Fitting a minibinder to a hydrophobic pocket of HmoA

The site on HmoA, a heme-degrading monooxygenase from Pseudonocardiaceae, posed a mixed chemical problem. Aromatic and aliphatic side chains lined a pocket bordered by amides, hydroxyls and arginines. A partner had to cover the nonpolar surface while leaving those polar groups with hydrogen bonds, either to itself or to water.

The target sequence was: MDQNAGQDDGVTFINIFEIAREDVETFKVGWQQLAAIMAAAAGFRGAQLHEAVNDEARFQLVNIARWDSEQAWRDASTNPAMREAATRFGSDPSAPRPAQFPGLYRPTVAFTPES

The starting minibinder, of 85 residues, was: MNIKQLSDWLDRTFSLYQMFFGIDVTVELDQLEDGSDEGSRIYLRDNETGAEAEVFKADDGEYKIILLTPNAEFLRLIFDEIMSQ

In silico complex, binder last:
């Protein structure tokens, strides 16, 4: 097992979206625009939006984001730049508003196969 | 912005806050049958803390906030979004 020296524990923010298939592409565009603004937040390590491989899954999109700590994640939520961004994007009445199921997690047990 | 437009805009805005930060605010419009702003109410509830507020259009035409739960973080979260209208 290859254990990368220097990997931090950090926290993982996971959000799960119940979204109509026809709204997925529009949501991805909006998500990326907002994520680009969030990228400057202290302690942000990155985010990736995952799309279901077919239309049978109830939850068609899953976001997985990595942060240095819970505190960094909470501090970013009160950042004025994020509030200004939310105001700008909230003015678009056509943006999809899926049901969301967010949570904040820590890495725990893992298995990494040998190559 | 009329109260229905404000309600829809708040709902969209809090949906964006939820996307990256898990903030969970319910926005509920209780609109009079004639569609007028006066007498209509927007109810806001932070589902994590249970904090609640009302928003209404006062006689002077300005939107006002009543905090049903004294919670400074909830007021901070909602204030600029409502008062910029």
């Amino acid at each position: 097992m290859d254990q990368n020296a220097g990997q931090d524990d950090g926290v993982t923010f996971i959000n799960i979206f119940e979204i109509a298939r026809e709204d997925v592409e529009t949501f991805k565009v909006g998500w990326q625009q907002l994520a680009a603004i969030m990228a400057a937040a202290a302690g942000f390590r990155g985010a990736q939006l995952h799309e279901a491989v077919n239309d049978e899954a109830r939850f068609q999109l899953v976001n997985i984001a990595r942060w240095d700590s819970e505190q960094a994640w909470r501090d970013a939520s009160t950042n004025p730049a994020m509030r200004e961004a939310a105001t700008r994007f909230g003015s678009d009445p056509s943006a999809p508003r899926p049901a969301q199921f967010p949570g904040l997690y820590r890495p725990t047990v893992a298995f990494t196969p040998e190559s | 912005m009329n109260i229905k437009q404000l309600s829809d805009w708040l709902d969209r805005t809090f949906s964006l806050y939820q996307m990256f930060f898990g903030i969970d605010v319910t926005v509920e419009l209780d609109q009079l049958e004639d569609g007028s702003d006066e007498g209509s109410r927007i109810y806001l509830r932070d589902n994590e803390t249970g904090a609640e507020a009302e928003v209404f259009k006062a006689d002077d035409g300005e939107y006002k906030i009543i905090l049903l739960t004294p919670n400074a973080e909830f007021l901070r979260l909602i204030f600029d979004e409502i008062m910029s209208q």

All structures and binding outcomes were computed with a model, and none was measured.

The binder's first helix presented Leu16, Met19, Phe20 and Phe21 to the pocket, while its Asp11 and Arg12 met the target loop around Arg97. The second helix lay beside target Arg83 and Thr87. Each candidate was made from the parent sequence, meaning the best design up to that point.

With Q18R, M19I and F20L, the predicted interaction lost much of its strength against the parent sequence. Binder Gln18 had rested on target Gln100 and Pro102, Met19 among target Phe17, Phe27 and Trp31, and Phe20 against target Trp31, Leu34, Ala35 and Met38. The candidate could not be placed reliably. Branched replacements may have fitted this lining poorly, but the substitutions could not be judged separately.

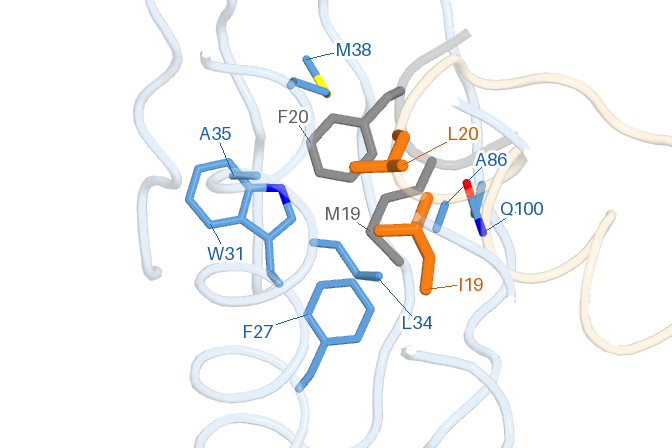
M19I and F20L near target Phe27, Trp31, Leu34 and Met38, with old side chains gray, new ones orange and target residues blue. Dashes in these pictures mark polar contacts in a single prediction; the description keeps to bonds found in a majority of the models.

Given T13W, Q18Y and F21V, modelled binding dropped sharply. Binder Thr13 had only grazed target Ala86 and Gly90, whereas binder Phe21 had nestled among target Met38, Trp67, Trp73, Ala76, Ser77 and Met82. No dependable complex emerged. Added bulk at positions 13 and 18, or the missing ring at 21, could have been responsible.

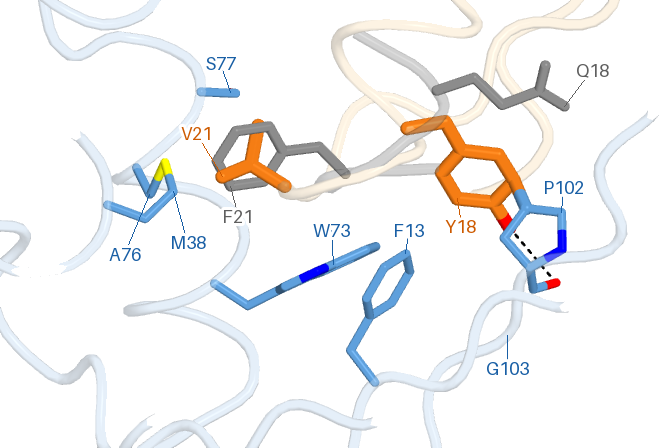
F21V and Q18Y with target Met38, Trp73, Ala76 and Pro102.

Following R12P, F21D and L77F, the target was expected to be bound far worse than by the parent sequence. Binder Arg12 had hydrogen-bonded to the backbone of target Gly90, and the backbone of binder Leu77 to target Arg83. The new arrangement was uncertain. Proline tends to interrupt helices and aspartate resists burial, so either was a plausible cause.

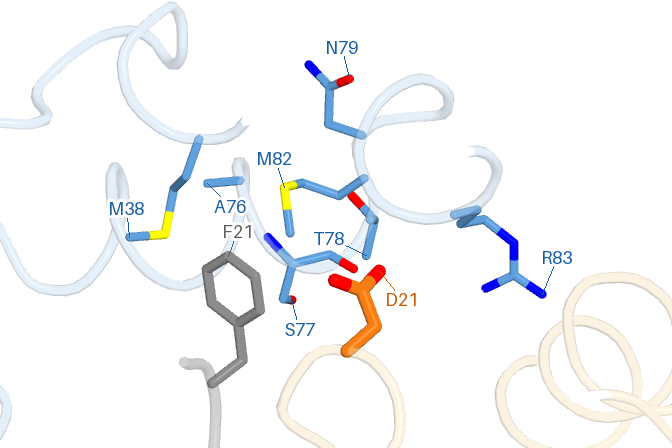
F21D, with the candidate laid onto the earlier design's pose, beside target Met38, Ser77 and Met82.

The interaction made by the Q18W candidate was computed to be far weaker than the parent's. Binder Gln18 had lain against target Gln100 and Pro102, with its backbone hydrogen-bonded to target Asn15. Tryptophan left no credible bound geometry, suggesting that an indole could not be accommodated against these strands.

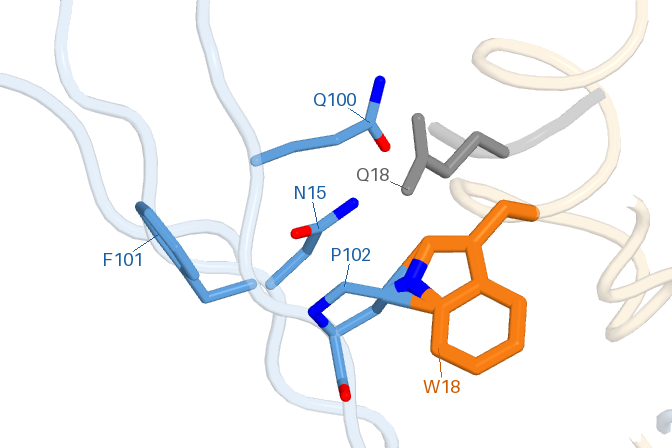
Q18W beside target Asn15, Gln100 and Pro102.

Predicted binding, given W9R, stayed about level. Binder Trp9 had covered target Thr87, Gly90 and Ser91, of which arginine retained only Ser91. Elsewhere, target Arg83 gained a salt bridge to binder Asp80 but came near the like charge of binder Arg76. The indole appeared dispensable, or its loss was offset, and the parent sequence was retained.

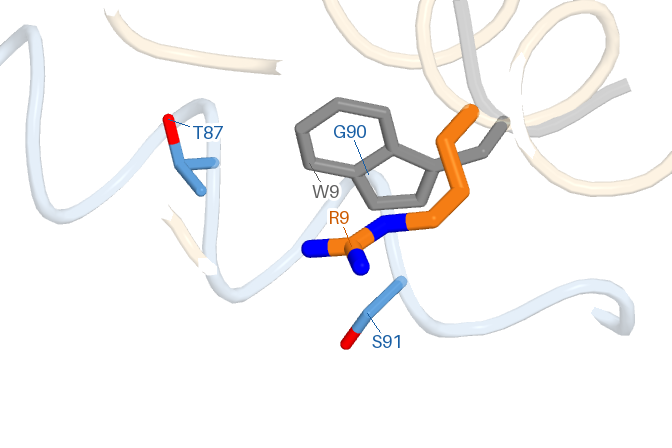
W9R beside target Thr87, Gly90 and Ser91.

After Q18W, F20M and F21Y, the model had the target bound much less well. The parent's contacts, running from target Pro102 to Trp31 and Trp73, gave way to an unresolved placement. Q18W had been similarly damaging alone, so the result said little about flexible methionine or hydroxyl-bearing tyrosine in the pocket.

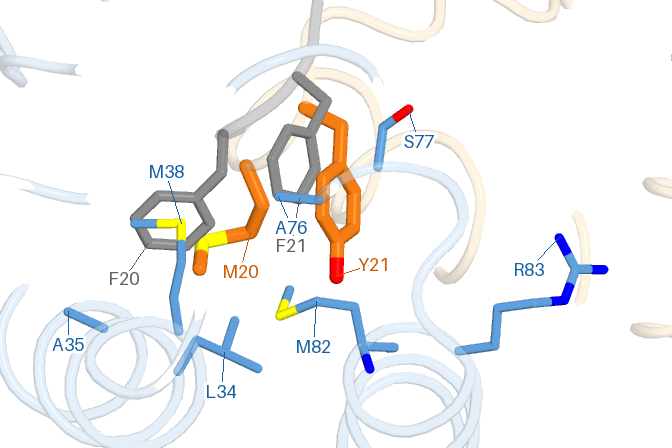
F21Y and F20M, laid onto the earlier design's pose, near target Leu34, Met38, Ser77 and Met82.

The candidate carrying R12Q, L16D and F21I lost a great deal of predicted binding strength. Binder Leu16 had touched target Leu34, Ala86 and Phe89, a nonpolar patch offering little compensation for stripping water from a carboxylate. The loop contacts of binder Arg12 and the fit at position 21 were also at stake, and without a trustworthy structure the causes remained entangled.

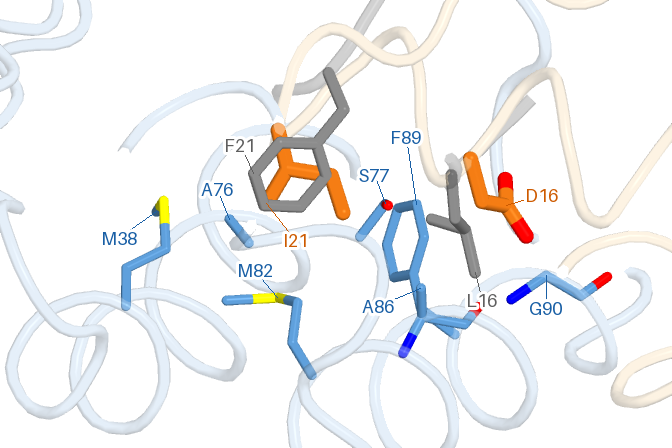
F21I and L16D with target Met38, Met82, Ala86 and Phe89.

With D8L, F21R and R76K, computed binding fell steeply. Binder Asp8 and Arg76 had engaged target Arg97 and Arg83, respectively, through backbone atoms that their replacements also possessed. Suspicion therefore fell on the charge introduced at pocket position 21, although no settled complex was available to support this.

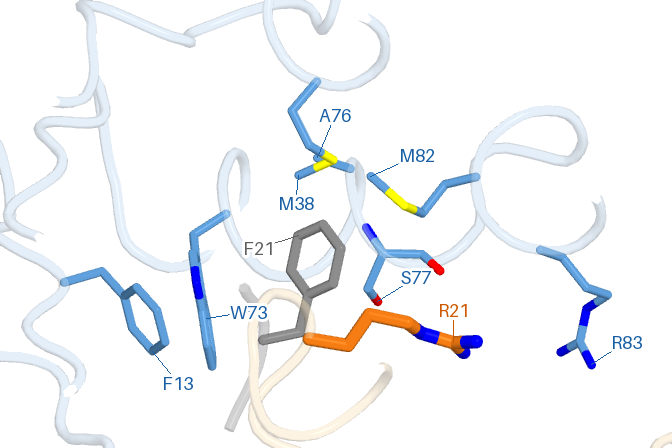
F21R among target Phe13, Met38, Trp73 and Met82.

Following L44I, the target was predicted to be bound about as well as before. Neither isomer, on the binder's second strand, made lasting contact with it. Peripheral changes may have balanced out: binder Asp80 gained a salt bridge to target Arg83, for example, while binder Glu81 lost its hydrogen bond to target Thr87. The substitution was not kept.

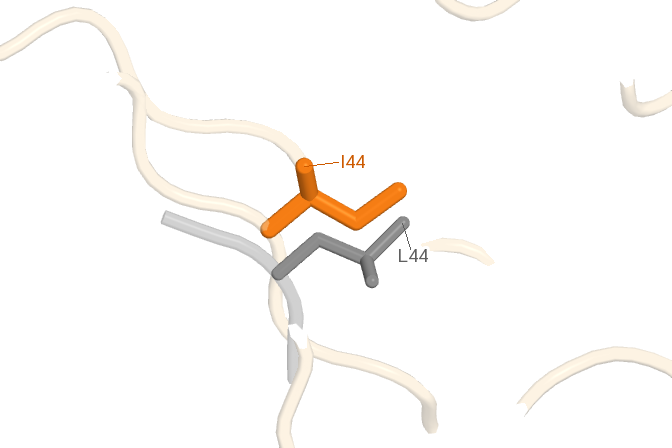
L44I, with no target residue close enough to be drawn.

The modelled interaction of the W9R, Y17G and Q18N candidate weakened greatly. Binder Tyr17 had leaned on target Arg83 and Ala86, and the new contacts could not be established. Since W9R alone had been tolerated, the likelier causes were glycine, which removes the ring and destabilizes helices, or the shorter amide at position 18.

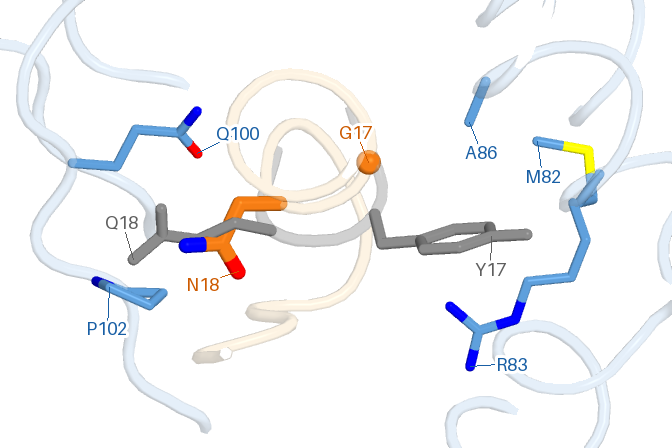
Q18N and Y17G near target Arg83, Ala86, Gln100 and Pro102.

Given F20G alone, predicted binding dropped severely. The substitution removed the binder ring that had covered target Trp31, Leu34, Ala35 and Met38, and the model found no convincing way to seat the candidate. An unfilled hydrophobic space, perhaps compounded by a looser helix, was the natural inference.

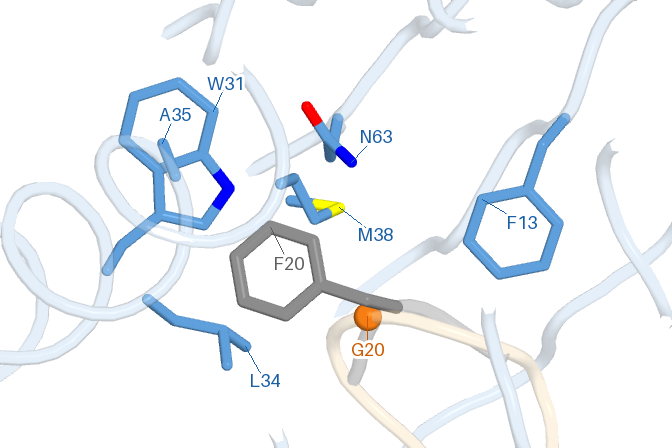
F20G among target Trp31, Leu34, Ala35 and Met38.

After D80S, the target was expected to be held about as well as by the parent sequence. Asp80, on the binder's second helix, had scarcely reached target Arg83. Serine formed a hydrogen bond to it, while binder Arg12 lost contact with target Asp92. An exposed hydrogen bond competes with water and may have added little. The parent sequence stood.

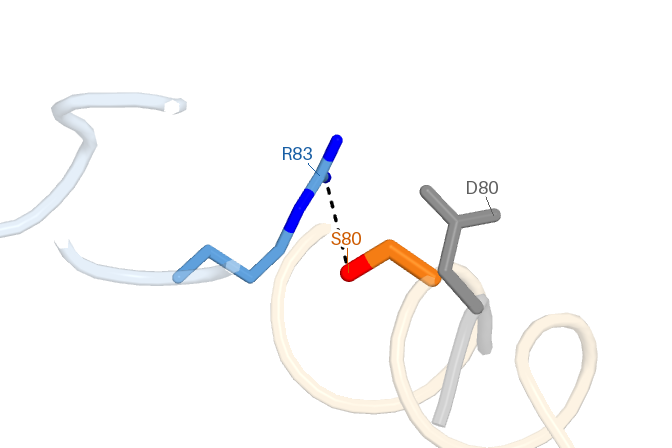
D80S beside target Arg83.

The F21D candidate made a far weaker predicted interaction than its parent. Binder Phe21 had been surrounded by side chains including target Met38, Trp67, Trp73 and Met82, and with aspartate the binding mode became indeterminate. This substitution isolated position 21, where lost nonpolar contact and the cost of burying a charge probably acted together.

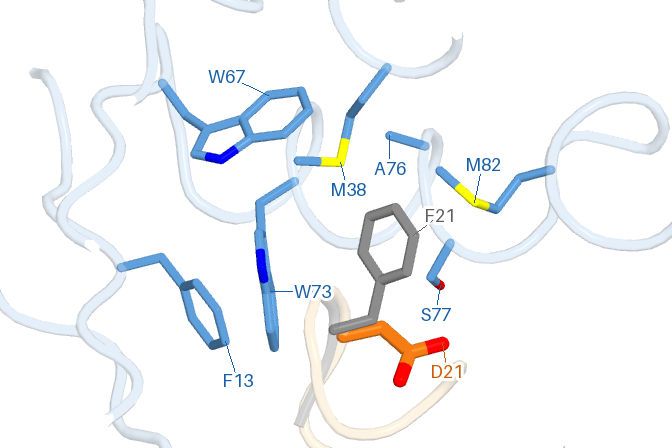
F21D among target Met38, Trp67, Trp73 and Met82.

Computed binding, given D8A, F20N and R76L, declined by a wide margin. Binder positions 8 and 76 had contributed backbone hydrogen bonds, whereas Phe20 had set its ring against the target helix bearing Trp31 and Met38. A small polar amide seemed ill suited there, though the combined changes and an unreliable structure left this unproven.

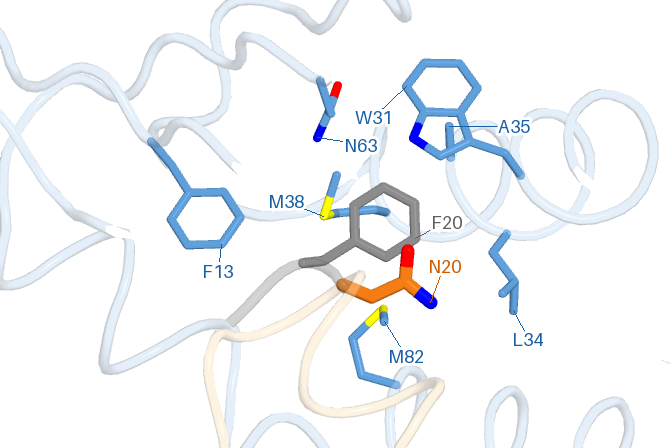
F20N, laid onto the earlier design's pose, near target Trp31, Leu34 and Met38.

Following D11T, F21V and E81I, the target was predicted to be bound far more weakly. The substitutions removed the binder carboxylates that had paired with target Arg97 and hydrogen-bonded to target Thr87, along with the ring beside target Trp73. No clear placement survived, and both polar and hydrophobic losses could have contributed.

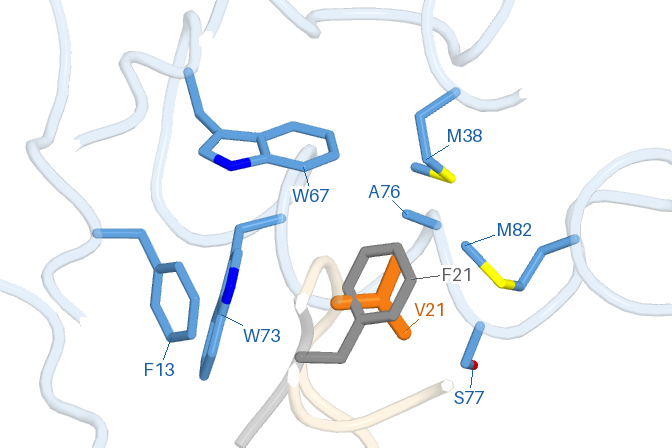
F21V among target Met38, Trp67, Trp73 and Met82.

The interaction made by the E81D candidate gained greatly in predicted strength. Binder Glu81 had hydrogen-bonded to target Thr87. Aspartate instead lay against both Thr87 and Arg83 of the target and formed a salt bridge with the arginine. On the binder's first helix, Arg12 and Tyr17 gained hydrogen bonds to the backbones of target Asp92 and Ser77, respectively, and Thr13 replaced Trp9 against target Thr87. The benefit may have come from charge pairing together with this wider adjustment. The candidate became the parent sequence.

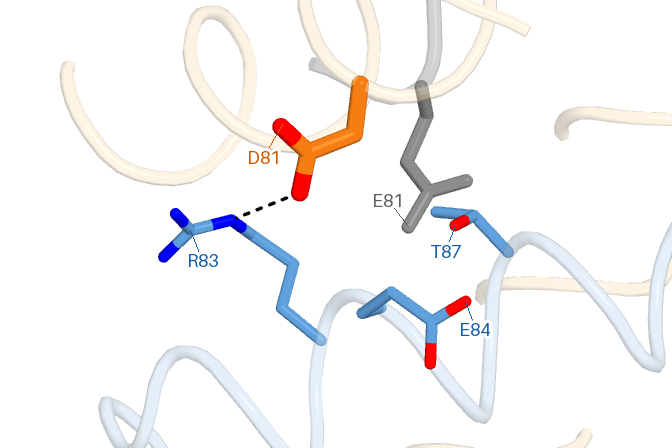
E81D, with the old binder laid onto the new pose, beside target Arg83, Glu84 and Thr87.

Given L77D, modelled binding remained roughly level with that of the new parent. Leucine and aspartate at this second-helix position both rested against target Arg83, and the acid formed no salt bridge. Mere proximity to an opposite charge was apparently insufficient, and the substitution was set aside.

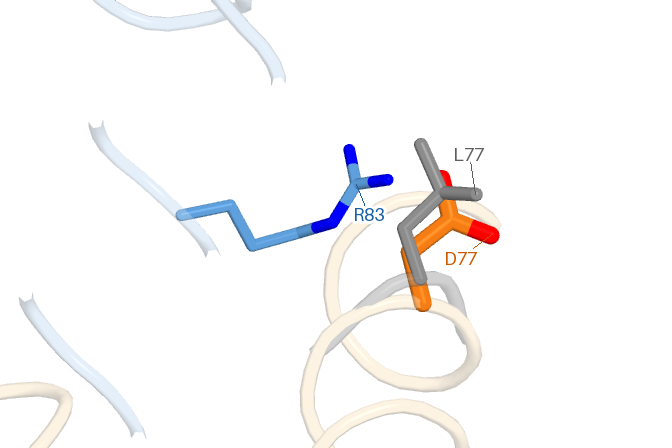
L77D beside target Arg83.

Following Y17F, I66E and D81E, the target was expected to be bound better than by the parent sequence. Binder Phe17 gave up the tyrosine's hydrogen bonds to the target backbone and its contact with target Ser77, but kept target Arg83 and Ala86 and added Met82, a suitable neighbour for a nonpolar ring. The restored binder Glu81 preserved the salt bridge to target Arg83 and also touched target Glu84. Binder position 66, on the fourth strand, had no persistent target contact in either form, so contacts did not explain any part it played. Binder Gln85 newly engaged target Glu84, Thr87 and Arg88. No substitution could be credited alone, and all were carried forward.

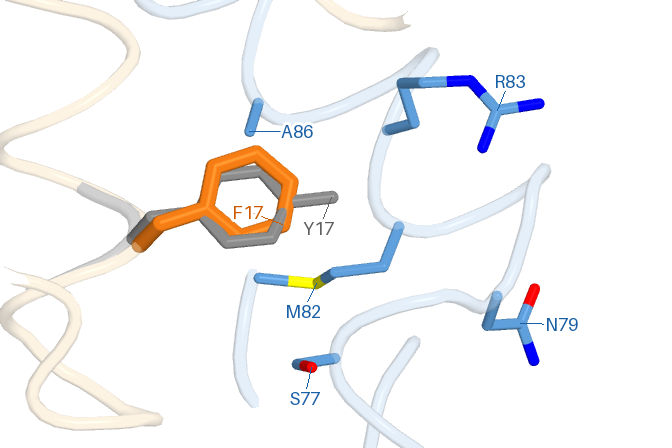
Y17F near target Ser77, Met82, Arg83 and Ala86.

With D11E, L16A and F17Y, the computed interaction lost much strength against this parent. Binder Glu11 maintained the salt bridge to target Arg97. Binder Ala16 still touched target Ala86 and Phe89 but no longer reached Leu34, and binder Tyr17 lost target Met82. Binder Trp9 also surrendered its contacts with target Thr87 and Gly90. Since tyrosine had served in earlier parents, the smaller side chain at position 16 was a likely contributor, although it was not tested alone. The parent sequence was kept.

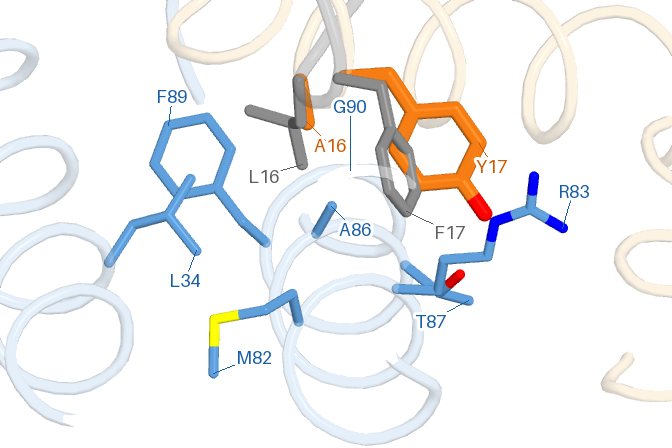
F17Y and L16A with target Leu34, Met82, Ala86 and Phe89.

The best design overall came from the Y17F, I66E and D81E candidate: MNIKQLSDWLDRTFSLFQMFFGIDVTVELDQLEDGSDEGSRIYLRDNETGAEAEVFKADDGEYKIELLTPNAEFLRLIFDEIMSQ

Because position 81 had returned to glutamate, it differed from the start only by Y17F and I66E. It was nevertheless predicted to bind far better, with a confidently modelled interface.

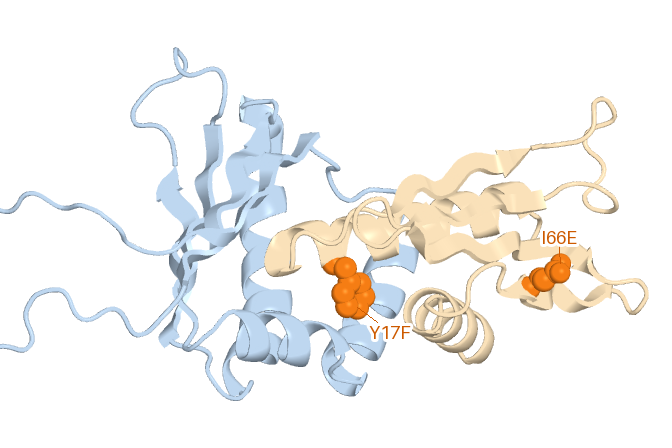
The final complex, with the target pale blue, the binder pale orange and side chains that differ from the start as orange spheres.

The predictions favored a binder helix carrying large nonpolar side chains: Leu16 against target Leu34 and Phe89, Met19 among the target's aromatic rings, Phe20 against target Trp31 and Met38, and Phe21 beside target Trp67 and Trp73. Single substitutions supported the importance of positions 20 and 21, while the case for Leu16, Met19 and the binder's Phe17 rested on contacts and combined changes. Against the target strands, binder Gln18 was much preferred to tryptophan.

At the rim, the favored designs paired an acid at binder position 11 with target Arg97, laid binder Arg12 along the neighbouring target loop, and joined an acid at binder position 81 to target Arg83. Either aspartate or glutamate could make that last bridge, depending on the surrounding sequence. Binder positions 9, 44, 77 and 80 each tolerated a substitution without predicted gain. The changes to avoid, by these predictions, were removing the ring at position 20, placing a charge at 21, crowding position 18 and, less certainly, shortening Leu16.